User: The target is bacterial coenzyme PQQ synthesis protein D (PqqD).

Target sequence: MKLKDGLIYREEDSVIFDTEKGKLIELNESANEIIKRLNNKTKRQIIEELKCLYPDSLEEEIEKFFEEFISDARKEGIIYE

Starting nanobody, numbered sequentially along the chain: QVQLVESGGGLVQAGGSLRLSCAASGILVSDYTMAWYRQDPGKQRALVARITTMNLLIYDDSVKGRFTISRDNAKNTVHLQMNSLKPEDTAVYYCNAYDDDTGEEYWGQGTQVTVSS

Modelled complex:
Amino acid sequence: MKLKDGLIYREEDSVIFDTEKGKLIELNESANEIIKRLNNKTKRQIIEELKCLYPDSLEEEIEKFFEEFISDARKEGIIYE
Amino acid sequence: QVQLVESGGGLVQAGGSLRLSCAASGILVSDYTMAWYRQDPGKQRALVARITTMNLLIYDDSVKGRFTISRDNAKNTVHLQMNSLKPEDTAVYYCNAYDDDTGEEYWGQGTQVTVSS
């Protein structure tokens, strides 16, 4: 999984700029934690790190959230397979 | 019966603020990608702001830092907070609901926003 080429990600502002389409994408906290890891971590590594960040959530809830987020981000053209 | 009803439009001086509301019935706003579009005379509707079911917030560059889309699941409403309004923001604003999985799409009737200098 990778960010689409040409997007500008600014982790400290939790935003992605799509200069080609003239759009700004704002990320909430959990979305930002996923996006910051996409280019250098596997799906399993990202899920394990999310479990550490959200210890009160069940693993299956984290996995479901991750899968739904990735599907949503792919539909919006943010993420490649 | 799905219905989206916009409110909160009106006349405001440049630099002012408006808060648009979209009340939904027949659907839950939490289940749909909700958006505000604008339409200028003779043009197609253009995206202003979108909030996805996973709460990604997408804005047109022209409104970044000035407009905020939000969803209130308890009231089943979507809002567009419009700050630092400019005369070029003058348009009819439409609420839109879209289901990515089925392709279902619904539109409100529109609300006029007019910004005078």
């Amino acid at each position: 999984m990778k960010l689409k080429d040409g997007l500008i990600y600014r982790e400290e502002d939790s935003v992605i700029f799509d200069t080609e389409k003239g759009k700004l994408i704002e990320l909430n906290e959990s979305a930002n934690e996923i996006i910051k890891r996409l280019n250098n971590k596997t799906k399993r590594q990202i899920i394990e790190e999310l479990k550490c960040l959200y210890p009160d959530s069940l693993e299956e809830e984290i996995e479901k959230f991750f899968e739904e987020f990735i599907s949503d981000a792919r539909k919006e053209g943010i993420i490649y397979e | 019966q799905v219905q989206l009803v916009e409110s909160g439009g009106g006349l405001v001086q440049a630099g002012g603020s408006l808060r648009l509301s979209c009340a939904a019935s027949g659907i839950l706003v939490s289940d749909y990608t909700m958006a505000w579009y604008r339409q200028d005379p003779g043009k197609q509707r253009a995206l202003v702001a979108r909030i996805t079911t996973m709460n990604l917030l997408i804005y047109d560059d022209s409104v970044k830092g000035r407009f905020t889309i939000s969803r209130d699941n308890a009231k089943n409403t979507v809002h567009l907070q419009m700050n630092s309004l400019k005369p070029e923001d003058t348009a009819v604003y439409y609420c839109n609901a879209y289901d990515d999985d089925t392709g279902e799409e619904y539109w409100g009737q529109g609300t006029q926003v007019t910004v005078s200098s």

All structures and binding changes here are computational predictions, not measurements.

What do the nanobody substitutions M54G and L56I do?

Model: Both sit in CDR2, where M54 rests against the target's helical residues F65, E68, F69 and D72, and L56 against its F69 and A73. The mutant is predicted to weaken binding greatly, and no reliable bound structure emerges. Glycine removes a broadly contacting side chain, a plausible cause, though the two substitutions are not separated.

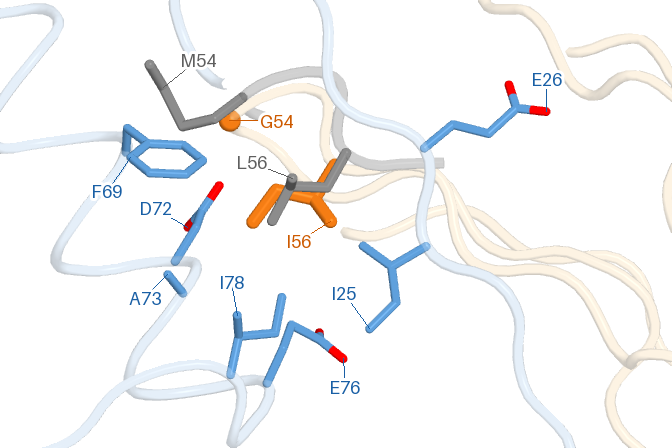
M54G and L56I near target F69, D72 and A73, with old side chains gray, new ones orange and target residues blue. The close-ups each come from a single predicted structure, whose polar contacts are dashed; the text goes by what most predictions agree on, which may be fewer bonds.

User: What about N55I with Y59N?

Model: In CDR2, N55 grazes target E26 and N28, while Y59 makes a backbone hydrogen bond with target L24 and leans on E26. This pair is predicted to weaken binding sharply. The nanobody cannot be placed with confidence, so there are no contacts to explain why.

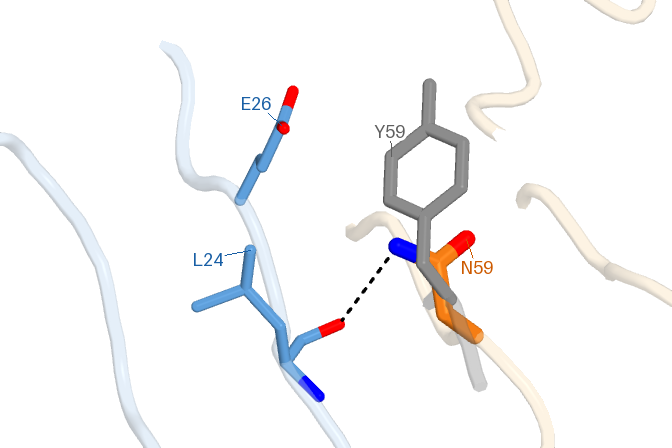
Y59N beside target L24 and E26.

User: And N55D with L57R?

Model: N55 lies at the rim, and L57, also in CDR2, rests on target E26 and pairs with its backbone. The mutant is predicted to strengthen binding and replaces the starting design as the running best. R57 keeps the backbone bond and adds a salt bridge to E26, while D55 stays peripheral. Matching that acidic strand residue with a positive charge is the likeliest benefit, although D55 may contribute.

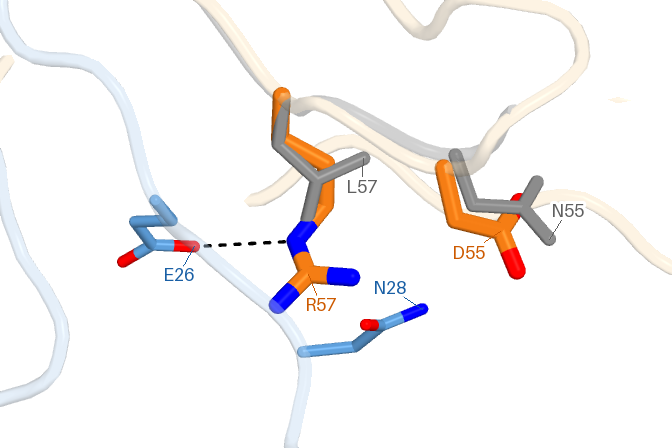
N55D and L57R with target E26 and N28.

User: From there, what happens with L56P and Y59R?

Model: L56 touches target F69, D72 and A73, and Y59 lies along target L24 and E26. Together the substitutions are predicted to weaken binding severely, leaving no dependable pose. Proline restricts the backbone and may distort CDR2 just before it pairs with the target strand, but R59 could also be responsible.

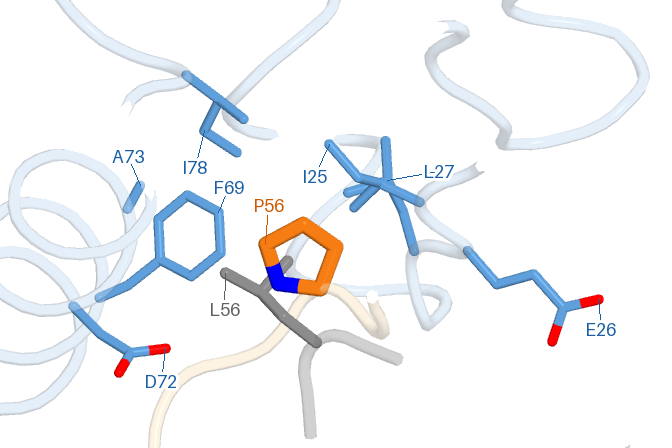
L56P laid onto the earlier design's pose, near target F69, D72 and A73.

User: How do D55F and D100E fare?

Model: D55 only brushes target E26 and N28. D100, in CDR3, touches target K75 but sits near the similarly charged E76. The changes are predicted to weaken binding. F55 gains no real contact, and E100 lies close to both target D72 and E76. An unburied aromatic ring and added repulsion are both plausible costs.

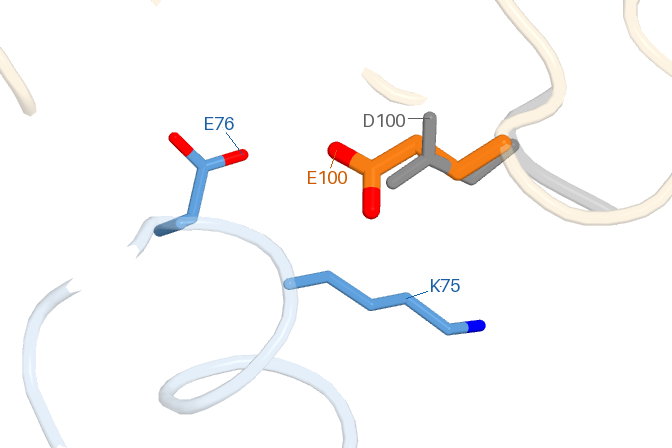
D100E beside target K75 and E76.

User: What about Y59Q and D101T?

Model: Y59 contacts target L24 and E26, and D101 in CDR3 forms a salt bridge with target K75. This mutant is predicted to weaken binding. Q59 retains the backbone bond, touches L24 and hydrogen bonds to E26, but T101 has no lasting contact. The lost charge pair may outweigh anything glutamine adds.

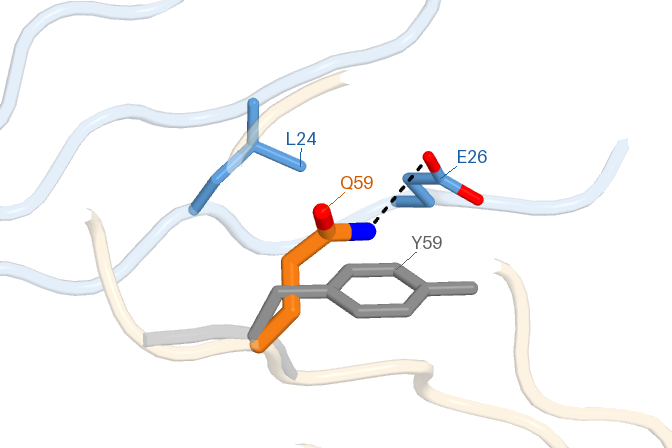
Y59Q next to target L24 and E26.

User: Suppose Y59Q comes with I58M instead.

Model: I58 in CDR2 nestles against target K23, I25 and E76, next to Y59's backbone bond with target L24. The combination is predicted to weaken binding greatly, with no trustworthy placement. Since the previous Q59 mutant still docks, suspicion falls on exchanging a branched, strand-favoring isoleucine for flexible methionine.

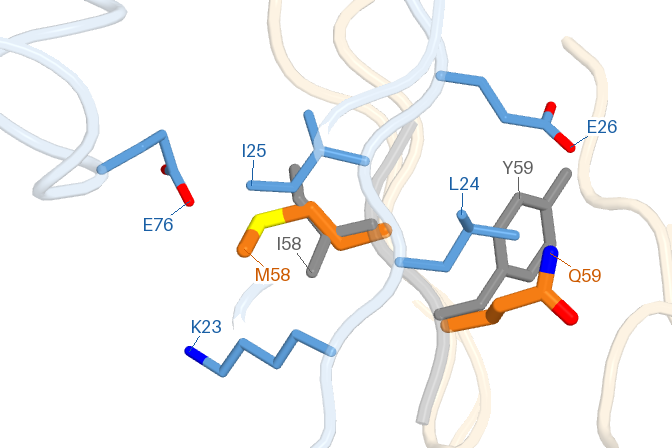
I58M and Y59Q among target K23, L24, I25, E26 and E76.

User: What do M54R and D101N do?

Model: M54 covers target F65, E68, F69 and D72, and D101 pairs with target K75. Replacing them is predicted to weaken binding substantially. R54 gains a salt bridge to E68 and a backbone hydrogen bond to D72 but leaves both phenylalanines, and N101 hardly reaches K75. The binder's L56 also shifts from target F69 and A73 to I25 and E76. The new polar bonds apparently cannot repay the lost hydrophobic packing and K75 bridge.

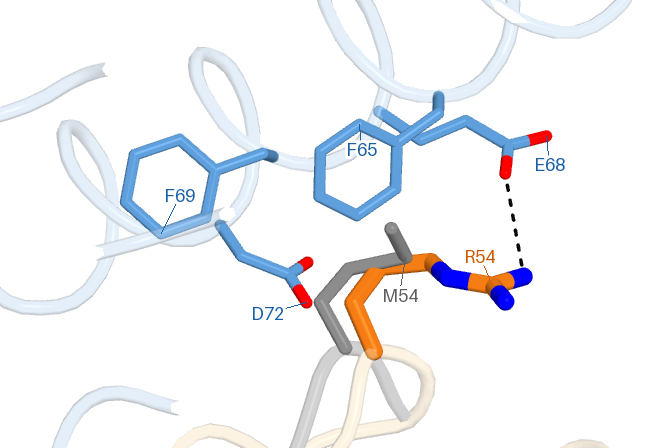
M54R against target F65, E68, F69 and D72.

User: And M54G with R57L?

Model: M54 lies on the target's two phenylalanines, and R57 bridges to target E26. This mutant is predicted to weaken binding heavily, and its bound arrangement is uncertain. It probably suffers from giving up a hydrophobic anchor and a charge pair at once.

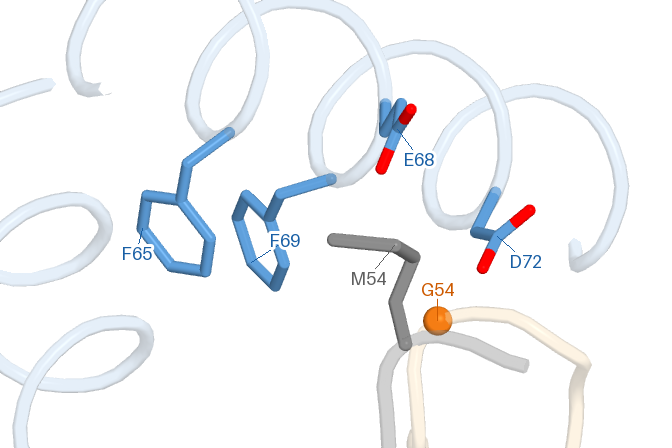
M54G facing target F65, E68, F69 and D72.

User: What about T53P, L56I and D100Q together?

Model: T53 in CDR2 skims target D72, L56 touches target F69, D72 and A73, and D100 rests on target K75 near E76. The trio is predicted to strengthen binding and becomes the running best. I56 keeps those contacts and reaches target I78, while Q100 replaces repulsion from E76 with a hydrogen bond. P53 remains marginal, though the binder's M54 gains a backbone hydrogen bond to D72 as T52 loses its packing there. Fuller packing, charge relief and a stiffer loop could each help. I56 is evidently tolerated here, which points toward M54G as the first mutant's problem.

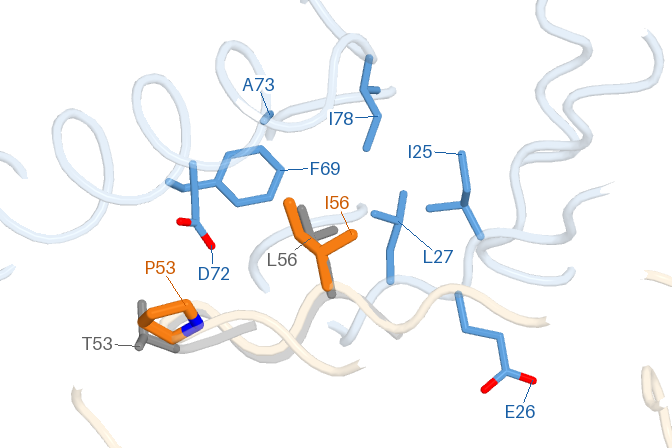
T53P and L56I, with target F69, D72, A73 and I78.

User: How does that design respond to M54K, I58F and D101E?

Model: M54 sits on the target helix around F65 and F69, I58 touches target K23 and I25, and D101 pairs with target K75. These substitutions are predicted to weaken binding drastically, and no credible pose remains. A charge on the aromatic patch or extra bulk at 58 may be to blame, but neither is isolated.

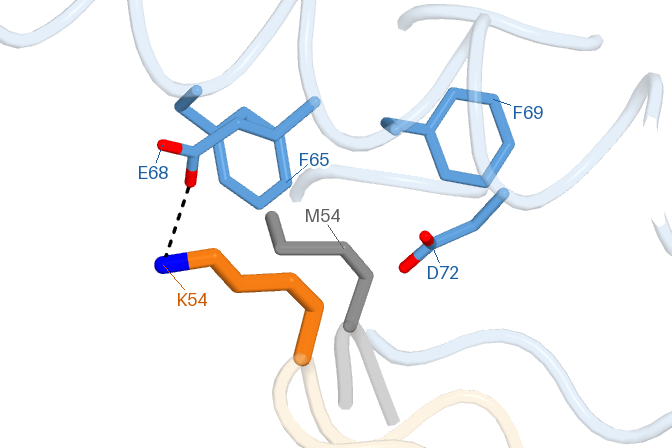
M54K near target F65, E68, F69 and D72.

User: What about R50Q with Y59N?

Model: R50 in CDR2 makes a salt bridge with target E76, and Y59 lies against target L24 and E26. The pair is predicted to weaken binding. Q50 keeps only a hydrogen bond to E76, and N59 holds the backbone bond while trading its packing for a hydrogen bond to E26. Losing a positive charge beside the acidic helix is a likely cost, and N59 may add to it.

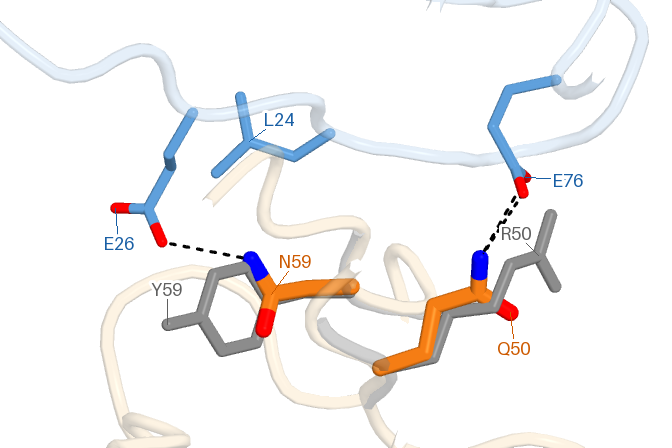
R50Q and Y59N with target L24, E26 and E76.

User: And T52Y, M54R and Y59I?

Model: T52 in CDR2 hydrogen bonds to target D72 and touches E76, M54 covers the aromatic patch, and Y59 contacts target L24 and E26. The mutant is predicted to weaken binding by a wide margin. Without a reliable structure the cause is unclear, although crowding at 52 and another charge at 54 are reasonable suspects.

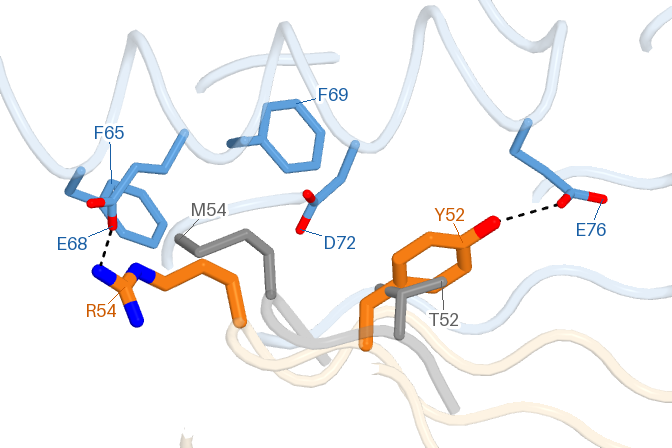
T52Y and M54R beside target F65, E68, F69, D72 and E76.

User: What if T52Y is paired with P53N?

Model: T52 fits against target D72 and E76, while P53 just reaches D72. This is predicted to weaken binding markedly. Y52 touches both acids but hydrogen bonds to E76 instead of D72, and N53 stays marginal. The binder's M54 gains a backbone bond to target N28 but loses packing on F69 and D72, I56 leaves target A73, and R50 approaches the positive target K23. The large ring, perhaps helped by the loss of proline, seems to displace the loop.

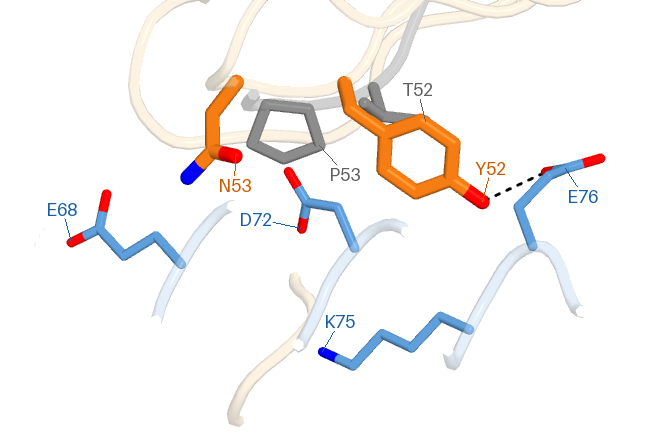
T52Y and P53N near target E68, D72, K75 and E76.

User: How about Y59N and Q100E?

Model: Y59 rests on target L24 and E26, and Q100 touches target K75 and hydrogen bonds to E76. Changing both is predicted to weaken binding. N59 hydrogen bonds to L24 and E26, the binder's D61 loses its packing on target K23, and E100 puts a negative charge back beside E76. Repulsion fits the earlier results at 100, though N59 may share the blame.

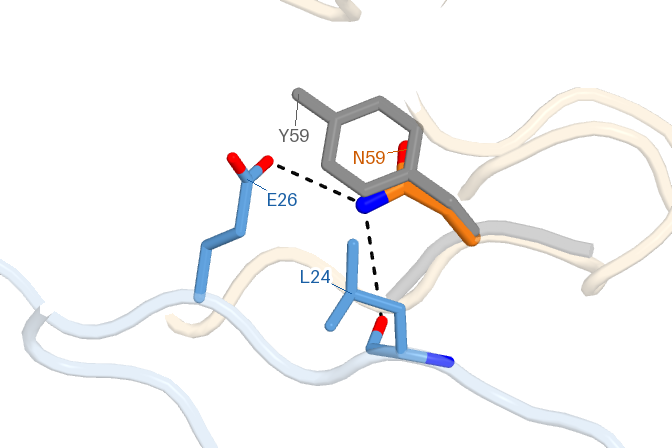
Y59N alongside target L24 and E26.

User: What do D55S and I56Y do?

Model: D55 lightly contacts target E26 and N28, whereas I56 tucks among target F69, D72, A73 and I78. The mutant is predicted to weaken binding greatly and has no convincing docked structure. Tyrosine is probably too large for a site that accepts leucine and isoleucine.

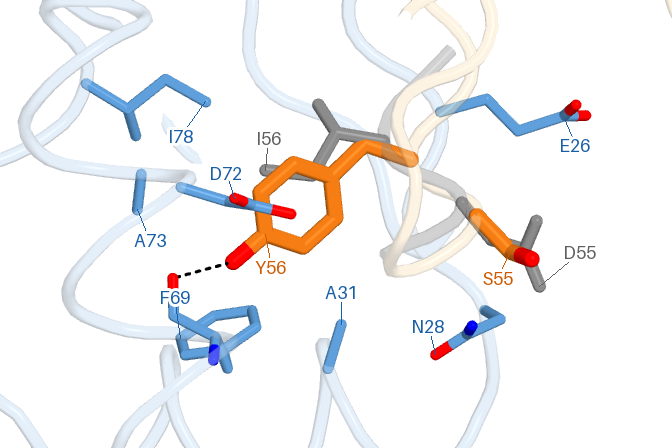
D55S and I56Y among target E26, N28, F69, A73 and I78.

User: And M54G with D55G?

Model: M54 spans target F65, E68, F69 and D72, with D55 at the edge near target E26 and N28. Two glycines here are predicted to weaken binding steeply. G54 retains only the backbone hydrogen bond to D72, which G55 merely grazes. The vanished packing is the likely cause, consistent with the other M54G mutants, and a looser loop may compound it.

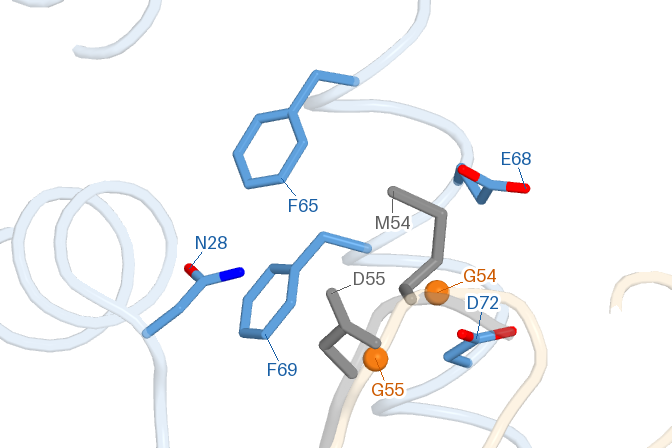
M54G and D55G with target N28, F65, E68, F69 and D72.

User: What about D31K and Y59T?

Model: D31 in CDR1 has no stable target contact. Y59 pairs with the backbone of target L24 and touches L24 and E26. The mutant is predicted to strengthen binding, making it the running best. K31 also lacks a steady contact, and T59 keeps just the backbone bond, so the contacts do not explain the gain. Threonine's preference for strands or a less negative nanobody might help. Either way, the tyrosine ring appears dispensable.

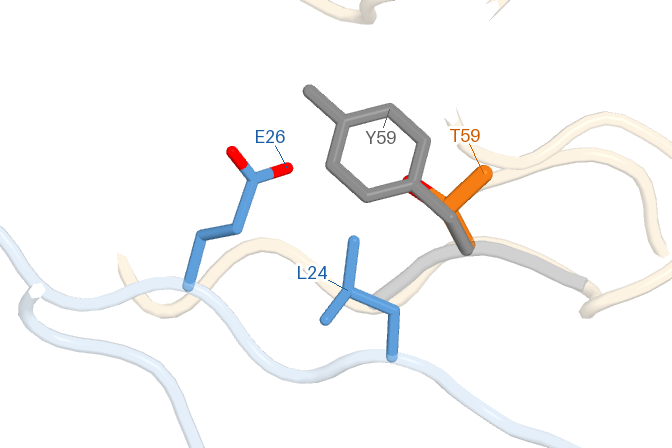
Y59T by target L24 and E26.

User: What happens with T52R and D55L?

Model: T52 hydrogen bonds to target D72 and touches E76, and D55 skirts target E26 and N28. These substitutions are predicted to weaken binding severely. R52 forms a salt bridge with E76 but loses the D72 hydrogen bond, and L55 moves onto target F69, D72 and E76. The binder's I56 abandons target F69, D72 and A73 for E26, and R50 nears target K23. The loop seems to rearrange, gaining contacts at the expense of better ones.

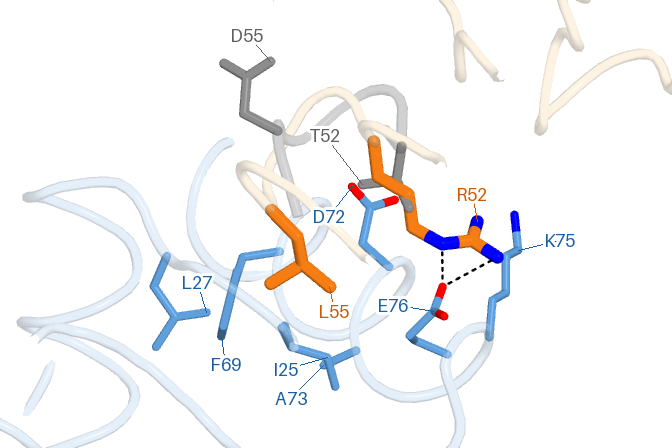
T52R and D55L near target F69, D72, A73, K75 and E76.

User: Which design is best overall?

Model: It carries D31K, T53P, N55D, L56I, L57R, Y59T and D100Q. Together they are predicted to strengthen binding greatly over the start, with a confidently modelled interface.

Final sequence: QVQLVESGGGLVQAGGSLRLSCAASGILVSKYTMAWYRQDPGKQRALVARITPMDIRITDDSVKGRFTISRDNAKNTVHLQMNSLKPEDTAVYYCNAYDQDTGEEYWGQGTQVTVSS

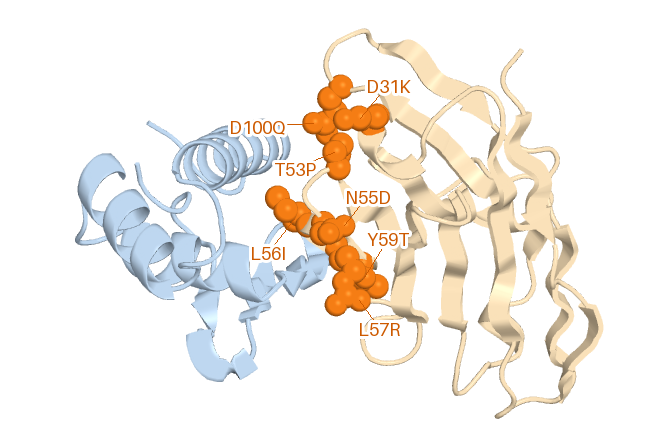
The whole final complex, with the target pale blue, the binder pale orange and side chains that differ from the start as orange spheres.

User: What does this target want from a binder?

Model: The predictions favor a CDR2 that grips both a helix and a strand of the target. On the helix, they favor methionine at 54 over target F65 and F69, a medium aliphatic residue at 56 near target A73 and I78, and a small hydrogen-bonding threonine at 52 for target D72. Along the strand, binder positions 57, 59 and 61 pair backbones with target E26, L24 and G22, with isoleucine at 58 and threonine at 59 in the best design.

Around that core, they favor complementary charges: binder R50 with target E76, R57 with target E26, D60 with target K23 and D101 with target K75, plus neutral glutamine at 100 beside target E76.

Because the substitutions come in groups, individual preferences remain inferences. The predictions argue against glycine or a positive charge at 54, bulky residues at 52, proline or tyrosine at 56, hydrophobic residues at 55 and acids at 100, and against gaining a salt bridge at the cost of the packing around target F69.